# An antibody Fv against a bacterial DRTGG domain

## The starting design

The target is a bacterial DRTGG domain-containing protein, possibly just one domain of it. The binder is an antibody Fv with a heavy chain (HC) and a light chain (LC). Every structure and every effect on binding described here comes from computation, not experiment.

Target: MKLSEIIDLTNAKVVAGDAEKDRELLRAFSSDLMSDVLTLDTEHILLITGLTNLQIVRTAEMADIEVVLLARNKTATPEMIELANETGLVLLETPFSIYRASGLLFQNGLDPVY

Starting design: VH: QVQLQQSDAELVKPGASVKISCKASGYDVNFLLMHWVKQKPEQGLEWIGYILPGSGNTKYNEKFKGKATLTADKSSSTAYMQLNSLTSEDSAVYFCKMGIEGYWGQGTTLTVSS VL: DIVMTQSQKFMSTSLGNRVSVTCKASQNVVEKVAWFQQKPGQSPKTLIYSASNRASGVPDRFTGSGSGTDFTLTINNVQSEDLAEYFCQQTLDYPQTFGGGTKLEIK

A model of the two together, with the target as the first chain:
């Protein structure tokens, strides 16, 4: 699924990173537990989370995650935005809950990690 | 749960235009990508493109750019495909399709005859 | 464009047998392959999505397998209503592309 399609389907806005590079995402993972994210062993993952802290950006870098979708109208902090831009992470914000965003993406062909 | 109802078969002259409709009913159908597919008699299937009815955003197979125009009316959950400058090569059955589990319309037969 | 090849255009089998329909992609499509059944005079019906997931209401005798370039639809315990043409489709990249189809005859 192209990044532009993810943004469209989830009514998202881009708050950090280069979203004009219409990269391909193959799978999604939805979690607020960053220790589970660190166990993931697959590429081109969209991370969907309701957390808004700097540790999400650091976890994404450690797990080679290129795109994070912040759910529930959560707003990225200035520190998150700054670090995301420095590390090349695309940060998105959606008004949808984790479940609604995940369901819409799944129904349109974005596979789960497991 | 999703049902797709297409407009009736069309018989048209070369050089004319036609507008085929696909009405979606079900939960959340404006958030599902509506794909269009062409099937010529005794031939395979060709992907034409998609529209997201809620946003109106489209993607086209380059082969059909200029031939097909996809639109939607989200208030009626109806997608439309307009085919222009019709030739005998456009004679086919056209399907709409929605969702990852694949809900298909019944098909619309287009016959272009001199 | 990614070419999807179904090398067998026709297959014949008997009731209760197992049959396998194959599909080969011209490049790696991961698991982004769907399988459709089209009965004569009808629209296609989705059987399998993402290589191995059955669509709702599809009998357990239909199974999908494969990843990368080689994909298989297996029909166990073939029934008379399985008389149809079977198509694969890759959904990884645009334009999405279909295989040429395999017609299953049941005798």
């Amino acid at each position: 699924m192209k990044l532009s399609e993810i943004i469209d389907l989830t009514n998202a806005k881009v708050v950090a990173g280069d979203a004009e590079k219409d990269r391909e995402l193959l799978r999604a993972f939805s979690s607020d537990l960053m220790s589970d994210v660190l166990t993931l062993d697959t590429e081109h993952i969209l991370l969907i989370t309701g957390l808004t802290n700097l540790q999400i950006v650091r976890t994404a870098e450690m797990a080679d995650i290129e795109v994070v979708l912040l759910a529930r109208n959560k707003t990225a902090t200035p520190e998150m935005i700054e670090l995301a831009n420095e590390t090349g992470l695309v940060l998105l914000e959606t008004p949808f809950s984790i479940y609604r965003a995940s369901g819409l993406l799944f129904q349109n062909g974005l596979d789960p990690v497991y | 749960q999703v049902q797709l109802q297409q407009s009736d078969a069309e018989l048209v002259k070369p050089g004319a235009s036609v507008k085929i409709s696909c009405k979606a009913s079900g939960y959340d159908v404006n958030f599902l990508l509506m794909h269009w597919v062409k099937q010529k008699p005794e031939q395979g299937l060709e992907w034409i493109g998609y529209i997201l009815p809620g946003s109106g955003n489209t993607k086209y197979n380059e082969k059909f750019k200029g031939k097909a125009t996809l639109t939607a009316d989200k208030s009626s959950s109806t997608a439309y495909m307009q085919l222009n400058s019709l030739t005998s090569e456009d004679s086919a059955v056209y399907f709409c399709k929605m969702g990852i589990e694949g809900y298909w319309g019944q098909g619309t037969t287009l016959t272009v005859s001199s | 464009d990614i070419v999807m090849t179904q090398s067998q255009k026709f297959m014949s089998t008997s009731l209760g047998n197992r049959v396998s329909v194959t599909c080969k992609a011209s490049q790696n499509v991961v698991e982004k392959v769907a399988w459709f059944q089209q009965k004569p005079g009808q629209s296609p019906k989705t059987l399998i999505y993402s290589a191995s997931n059955r669509a709702s209401g599809v009998p357990d005798r239909f199974t999908g397998s494969g990843s990368g370039t080689d994909f298989t639809l297996t029909i166990n315990n073939v029934q008379s209503e399985d008389l149809a043409e079977y198509f694969c489709q890759q959904t990884l990249d645009y334009p999405q592309t279909f295989g040429g189809g395999t017609k299953l005859e049941i005798k």

Numbering is sequential along each chain, not by an antibody scheme. Binder residues carry HC or LC, and unprefixed residues belong to the target.

The HC meets two helical stretches. On the first, HC Y50 hydrogen-bonds to E5, HC S55 and HC N57 hydrogen-bond to D8, and HC L52 packs against D8 and L9. Around the second, HC D28 pairs with R100, HC F31 lies against F96 and L104, and HC L32 and HC I100 contact Q107. The backbones of HC F31 and HC L33 bond to N108.

LC Y94 also bonds to E5. Elsewhere, LC V30 rests on L26, LC E31 forms a salt bridge with R27, and LC K32 and LC S50 engage D111.

Each variant makes one substitution in the incumbent, the best design so far, and is compared with it.

## Around Q107 and N108

HC I100L is predicted to be neutral, so the starting design remains the incumbent. In CDR-H3, isoleucine packs against Q107 and G109 and makes a backbone-to-backbone hydrogen bond with Q107. Leucine keeps both interactions with Q107 and exchanges G109 for F106. Either branched hydrocarbon apparently suits the site.

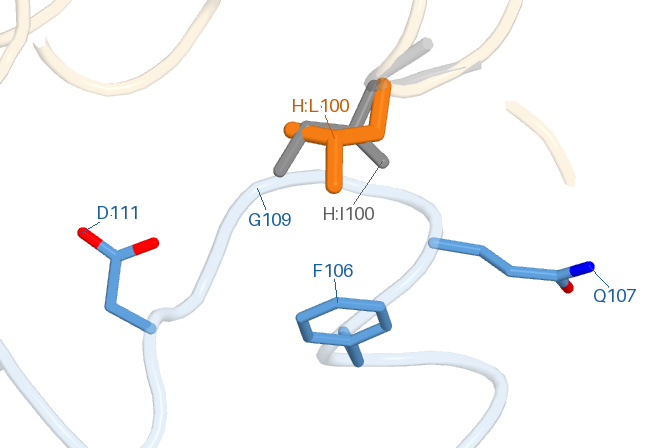
HC I100L near target F106, Q107, G109 and D111, with the old side chain gray, the new one orange and target residues blue. Throughout, dashed lines are the polar contacts of just the one model drawn; a bond that most other predictions lack is treated as absent in the text.

HC L33K is predicted to diminish binding and is set aside. Lysine preserves this CDR-H1 position's packing and backbone bond with N108, and adds a salt bridge to E5. HC I100 gains contact with F106, but HC Y50 no longer packs on E5. The new ion pair may not repay that loss and the cost of taking a charge out of water.

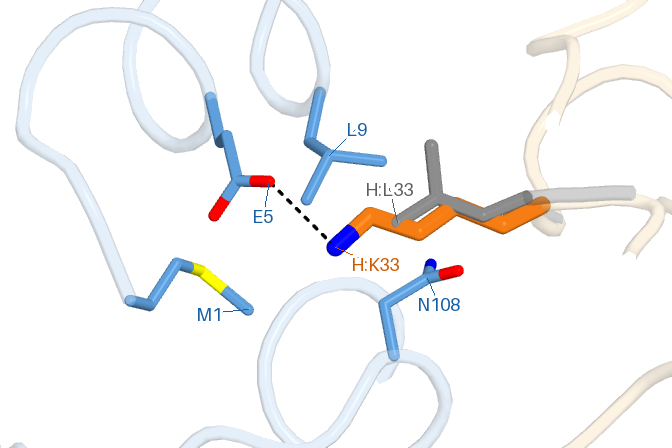
HC L33K with target M1, E5, L9 and N108.

For HC I100P, the predicted effect is negative, and isoleucine stays. Proline only grazes Q107, N108 and G109, and the backbone bond to Q107 disappears, plausibly because proline lacks an amide hydrogen and restricts the loop. New hydrogen bonds form to D8 and S4, but HC D28 loses R100, HC F31 loses F96, and HC Y50 loses its bond to E5.

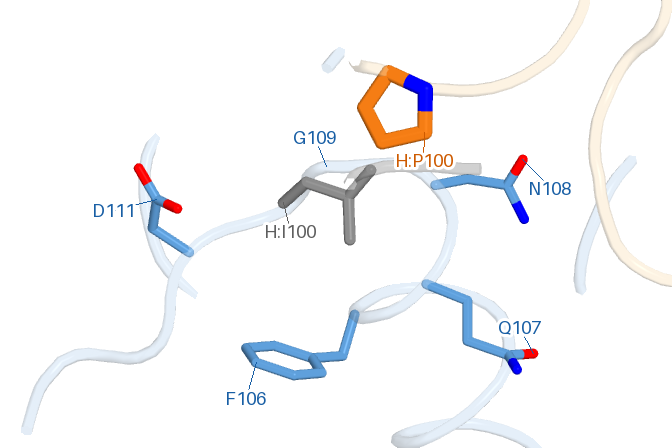
HC I100P with target F106, Q107, N108, G109 and D111.

## The light chain beside F106 and E5

LC Y49K is predicted to be strongly deleterious and is dropped. The framework tyrosine makes only marginal contact with F106, yet with lysine the model finds no reliable binding arrangement. So small a contact does not explain the result, though the ring may support neighboring loops.

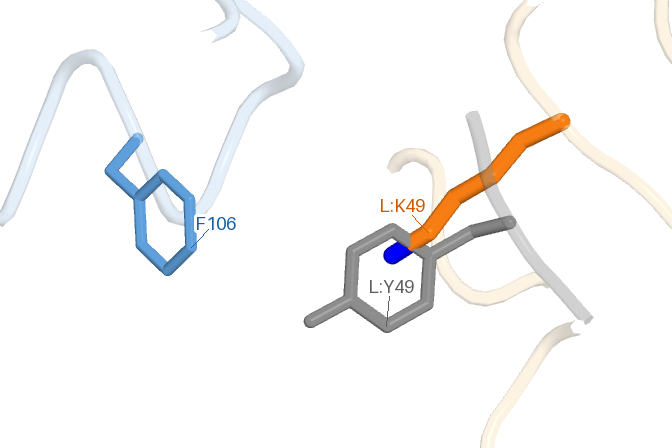
LC Y49K beside target F106.

With LC Y94R, the Fv is less likely to bind, by the model, and the incumbent stands. The CDR-L3 tyrosine both packs on E5 and hydrogen-bonds to it. Arginine instead makes salt bridges with E5 and D22, while HC F31 picks up contact with R100. As at HC 33, adding a positive charge near E5 does not help; a fitted ring may be worth more than flexible ion pairs.

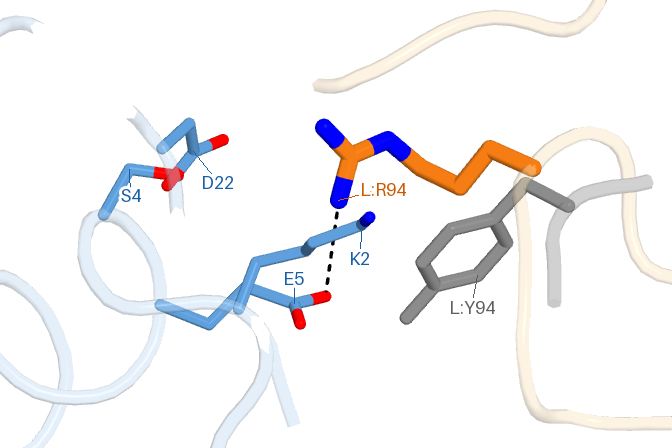
LC Y94R with target K2, S4, E5 and D22.

## The heavy chain along E5, D8 and L9

HC P53I is predicted to be beneficial and becomes the incumbent. Neither proline nor isoleucine has a persistent target contact from this CDR-H2 position. Elsewhere, HC D28 gains packing on L104 and LC K32 bonds to the backbone of G109. The effect is presumably indirect, perhaps through a change in loop shape.

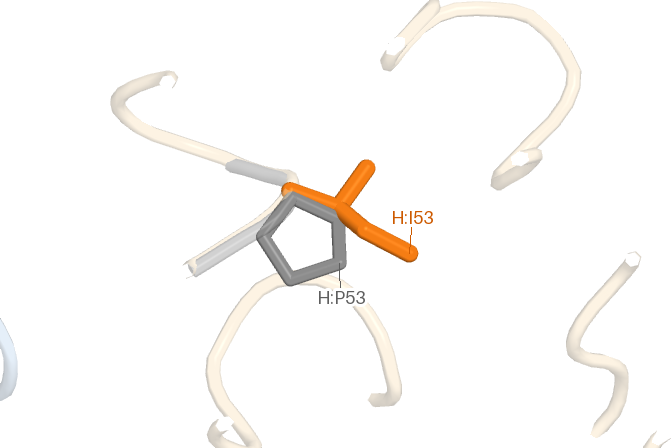
HC P53I, with no target residue close enough to be drawn.

The predicted effect of HC Y50L is negative, so tyrosine is retained. Its hydrogen bond and packing with E5 give way to a glancing contact, as leucine is shorter and has no hydroxyl. The newly acquired L104 and G109 contacts also go. HC K59 now reaches S4 and D22, and LC D93 pairs with K2, but these evidently do not compensate.

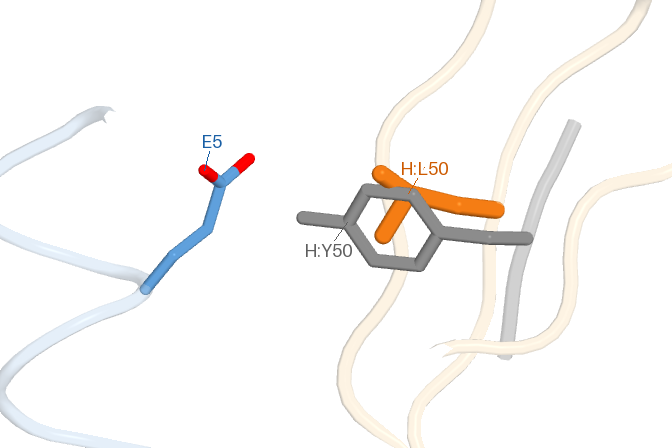
HC Y50L beside target E5.

HC L33Y is predicted to boost binding and is carried forward with HC P53I. In the incumbent, leucine packs on L9 and N108, with a backbone bond to N108. Tyrosine keeps all this, adds packing on E5 and hydrogen-bonds to D8. Unlike lysine, it offers a broad surface and an uncharged donor, which probably suits a site where acidic and hydrophobic groups meet.

Nearby, HC L32 recovers its packing on Q107, and LC Y94 gains contact with K2. The extra L104 and G109 contacts that came with HC P53I vanish, so they appear dispensable.

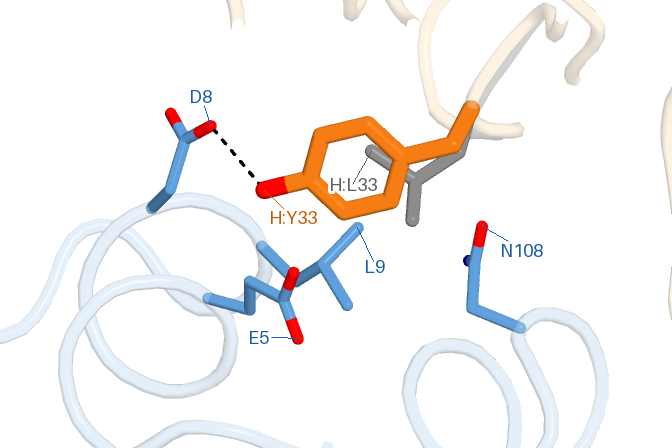
HC L33Y with target E5, D8, L9 and N108.

HC S55K is predicted to be deleterious and is not kept. The small CDR-H2 serine hydrogen-bonds to D8, whereas lysine bonds to the backbone of D8 and to N11. HC Y33 also loses its bond to D8, suggesting that the longer side chain unsettles the donors gathered around this aspartate.

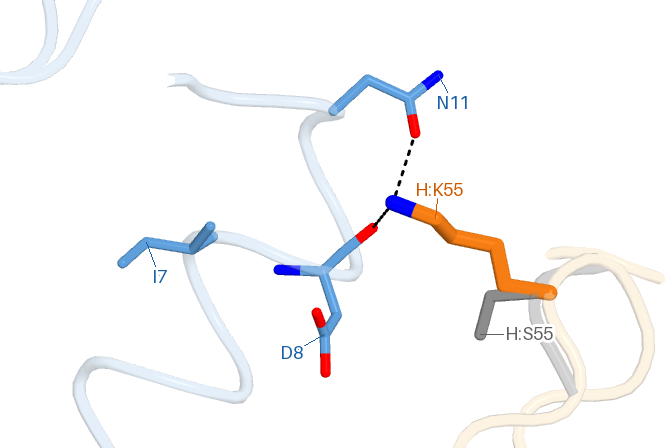
HC S55K with target I7, D8 and N11.

HC L52E is predicted to diminish binding sharply, leaving the incumbent in place. Leucine packs against D8 and L9, while the glutamate variant yields no trustworthy complex. A carboxylate here would probably be repelled by D8 and be a poor partner for L9.

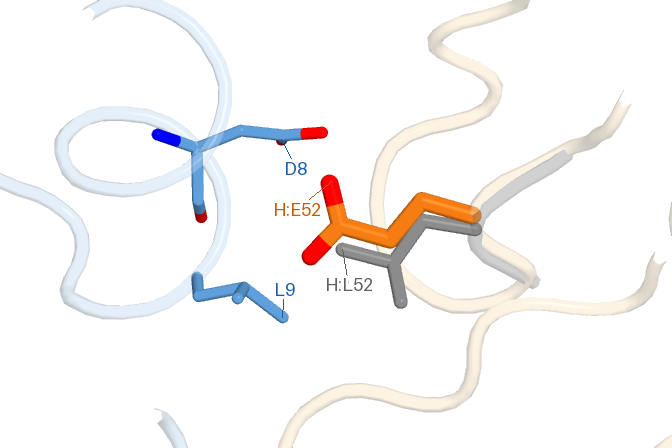
HC L52E laid onto the earlier design's pose, with target D8 and L9.

## The rim near Q107, N11 and L26

HC L32Y makes the Fv less likely to bind, by the model, and leucine stays. Both residues pack against Q107 from CDR-H1, and no other contact changes. The contacts leave the decline unexplained, although the larger ring gains no new partner.

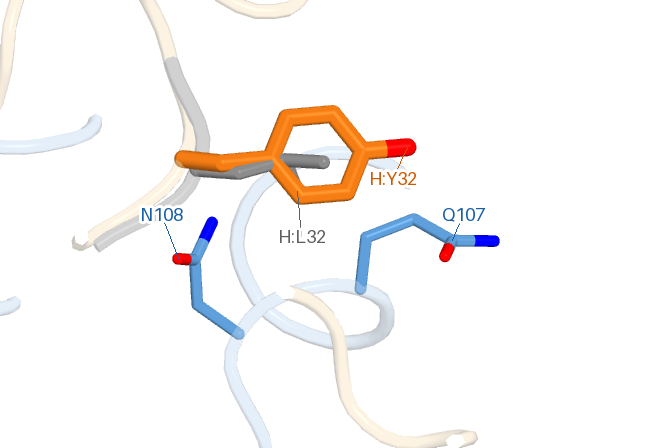
HC L32Y with target Q107 and N108.

For HC G54N, the predicted effect is positive, and it joins HC L33Y and HC P53I in the incumbent. Glycine has no lasting target contact, and asparagine merely brushes N11. That hardly accounts for the gain. Asparagine tolerates many turn conformations favored by glycine, so it may preserve the CDR-H2 turn while reducing its flexibility.

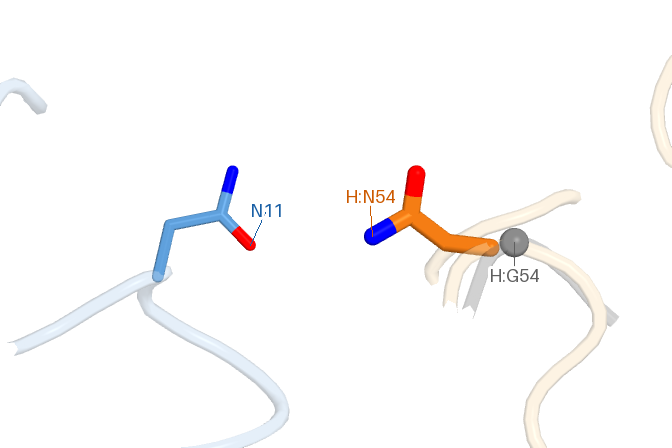
HC G54N beside target N11.

LC L92I is predicted to leave binding essentially unchanged and is not adopted. Both isomers sit at the fringe of E24 and L26, where CDR-L3 probably makes too little contact for their branching to matter.

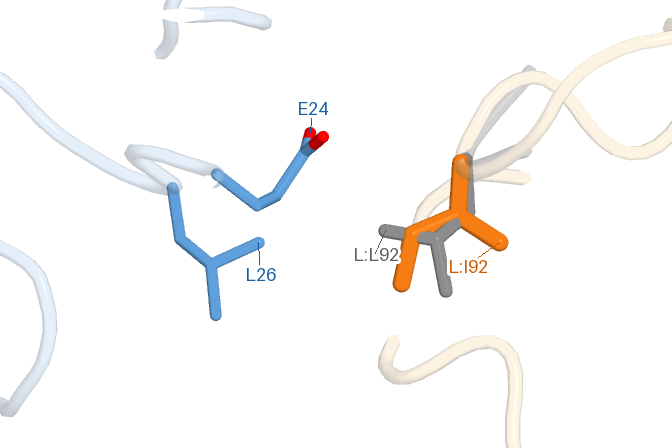
LC L92I with target E24 and L26.

## CDR-H2 at D8

HC S55R is predicted to be deleterious, so serine remains. Arginine replaces the hydrogen bond to D8 with packing and a salt bridge. However, HC Y33 loses D8 and bonds to the backbone of E5 instead. Both long cations tried here cost that tyrosine its bond, which suggests that a compact donor shares D8 more easily.

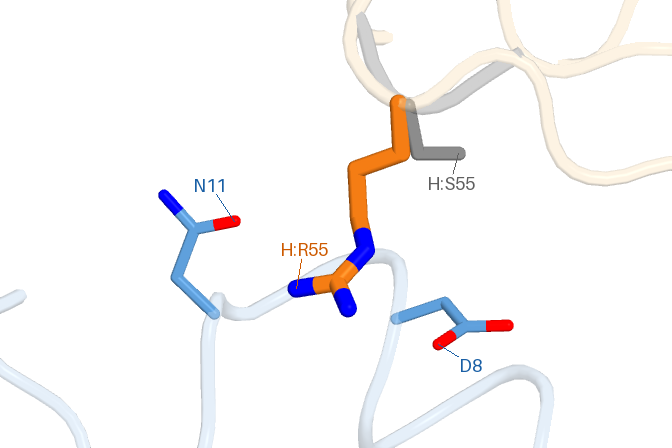
HC S55R with target D8 and N11.

HC L52N has a strongly negative predicted effect and is rejected. Asparagine still packs on D8 and adds a hydrogen bond, but gives up L9. The disturbance extends to CDR-H1: HC N30 now contacts G103, L104 and Q107, while HC D28 loses R100 and HC F31 loses F96 and L104. Since neutral asparagine and charged glutamate both fare badly, hydrophobic contact with L9 is likely what this position needs.

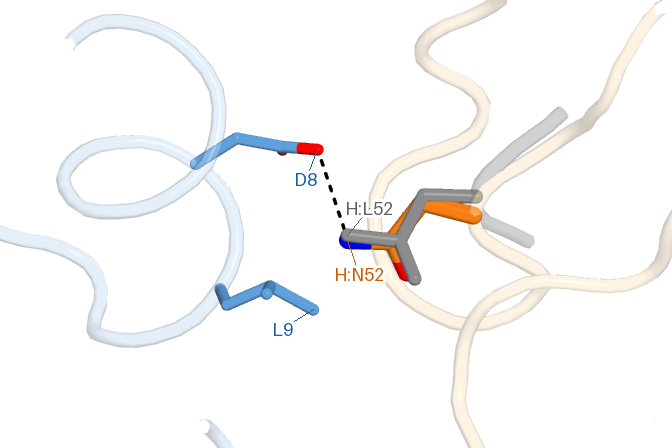
HC L52N with target D8 and L9.

## The resulting design

The best design overall carries HC L33Y, HC P53I and HC G54N. It is predicted to bind far better than the starting design, and its interface is modelled with confidence.

Final design: VH: QVQLQQSDAELVKPGASVKISCKASGYDVNFLYMHWVKQKPEQGLEWIGYILINSGNTKYNEKFKGKATLTADKSSSTAYMQLNSLTSEDSAVYFCKMGIEGYWGQGTTLTVSS VL: DIVMTQSQKFMSTSLGNRVSVTCKASQNVVEKVAWFQQKPGQSPKTLIYSASNRASGVPDRFTGSGSGTDFTLTINNVQSEDLAEYFCQQTLDYPQTFGGGTKLEIK

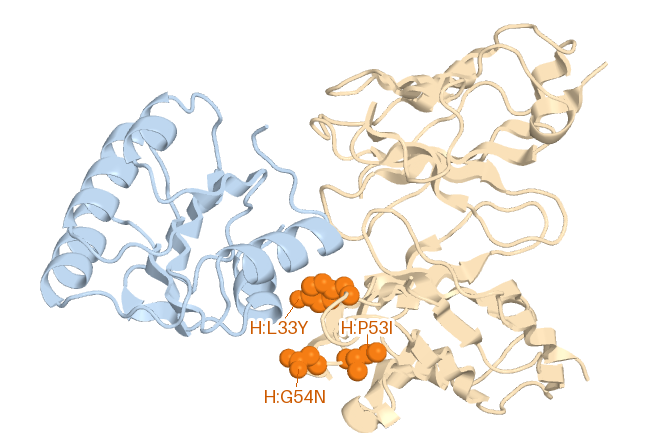
The whole final complex, with the target pale blue, the binder pale orange and side chains that differ from the start shown as orange spheres.

## What this target wants

The predictions favor uncharged side chains that combine packing and hydrogen bonding along E5, D8 and L9. That means tyrosines at HC 33, HC 50 and LC 94, hydrophobic leucine at HC 52, and compact serine at HC 55. Isoleucine at HC 53 and asparagine at HC 54 are also favored, despite little direct contact.

At Q107, the model prefers leucine to tyrosine at HC 32, and accepts isoleucine or leucine at HC 100 with the backbone bond intact. HC F31 on F96 and L104, the backbone bonds to N108, and the salt bridges from HC D28 to R100, LC E31 to R27 and LC K32 to D111 all persist in the best design, though their individual worth is untested.

The predictions argue against polar replacements at HC 52, proline at HC 100 and lysine at LC 49. They also discourage adding lysine or arginine simply because E5 and D8 are acidic: every such substitution tried is predicted to weaken binding, even when it forms a salt bridge.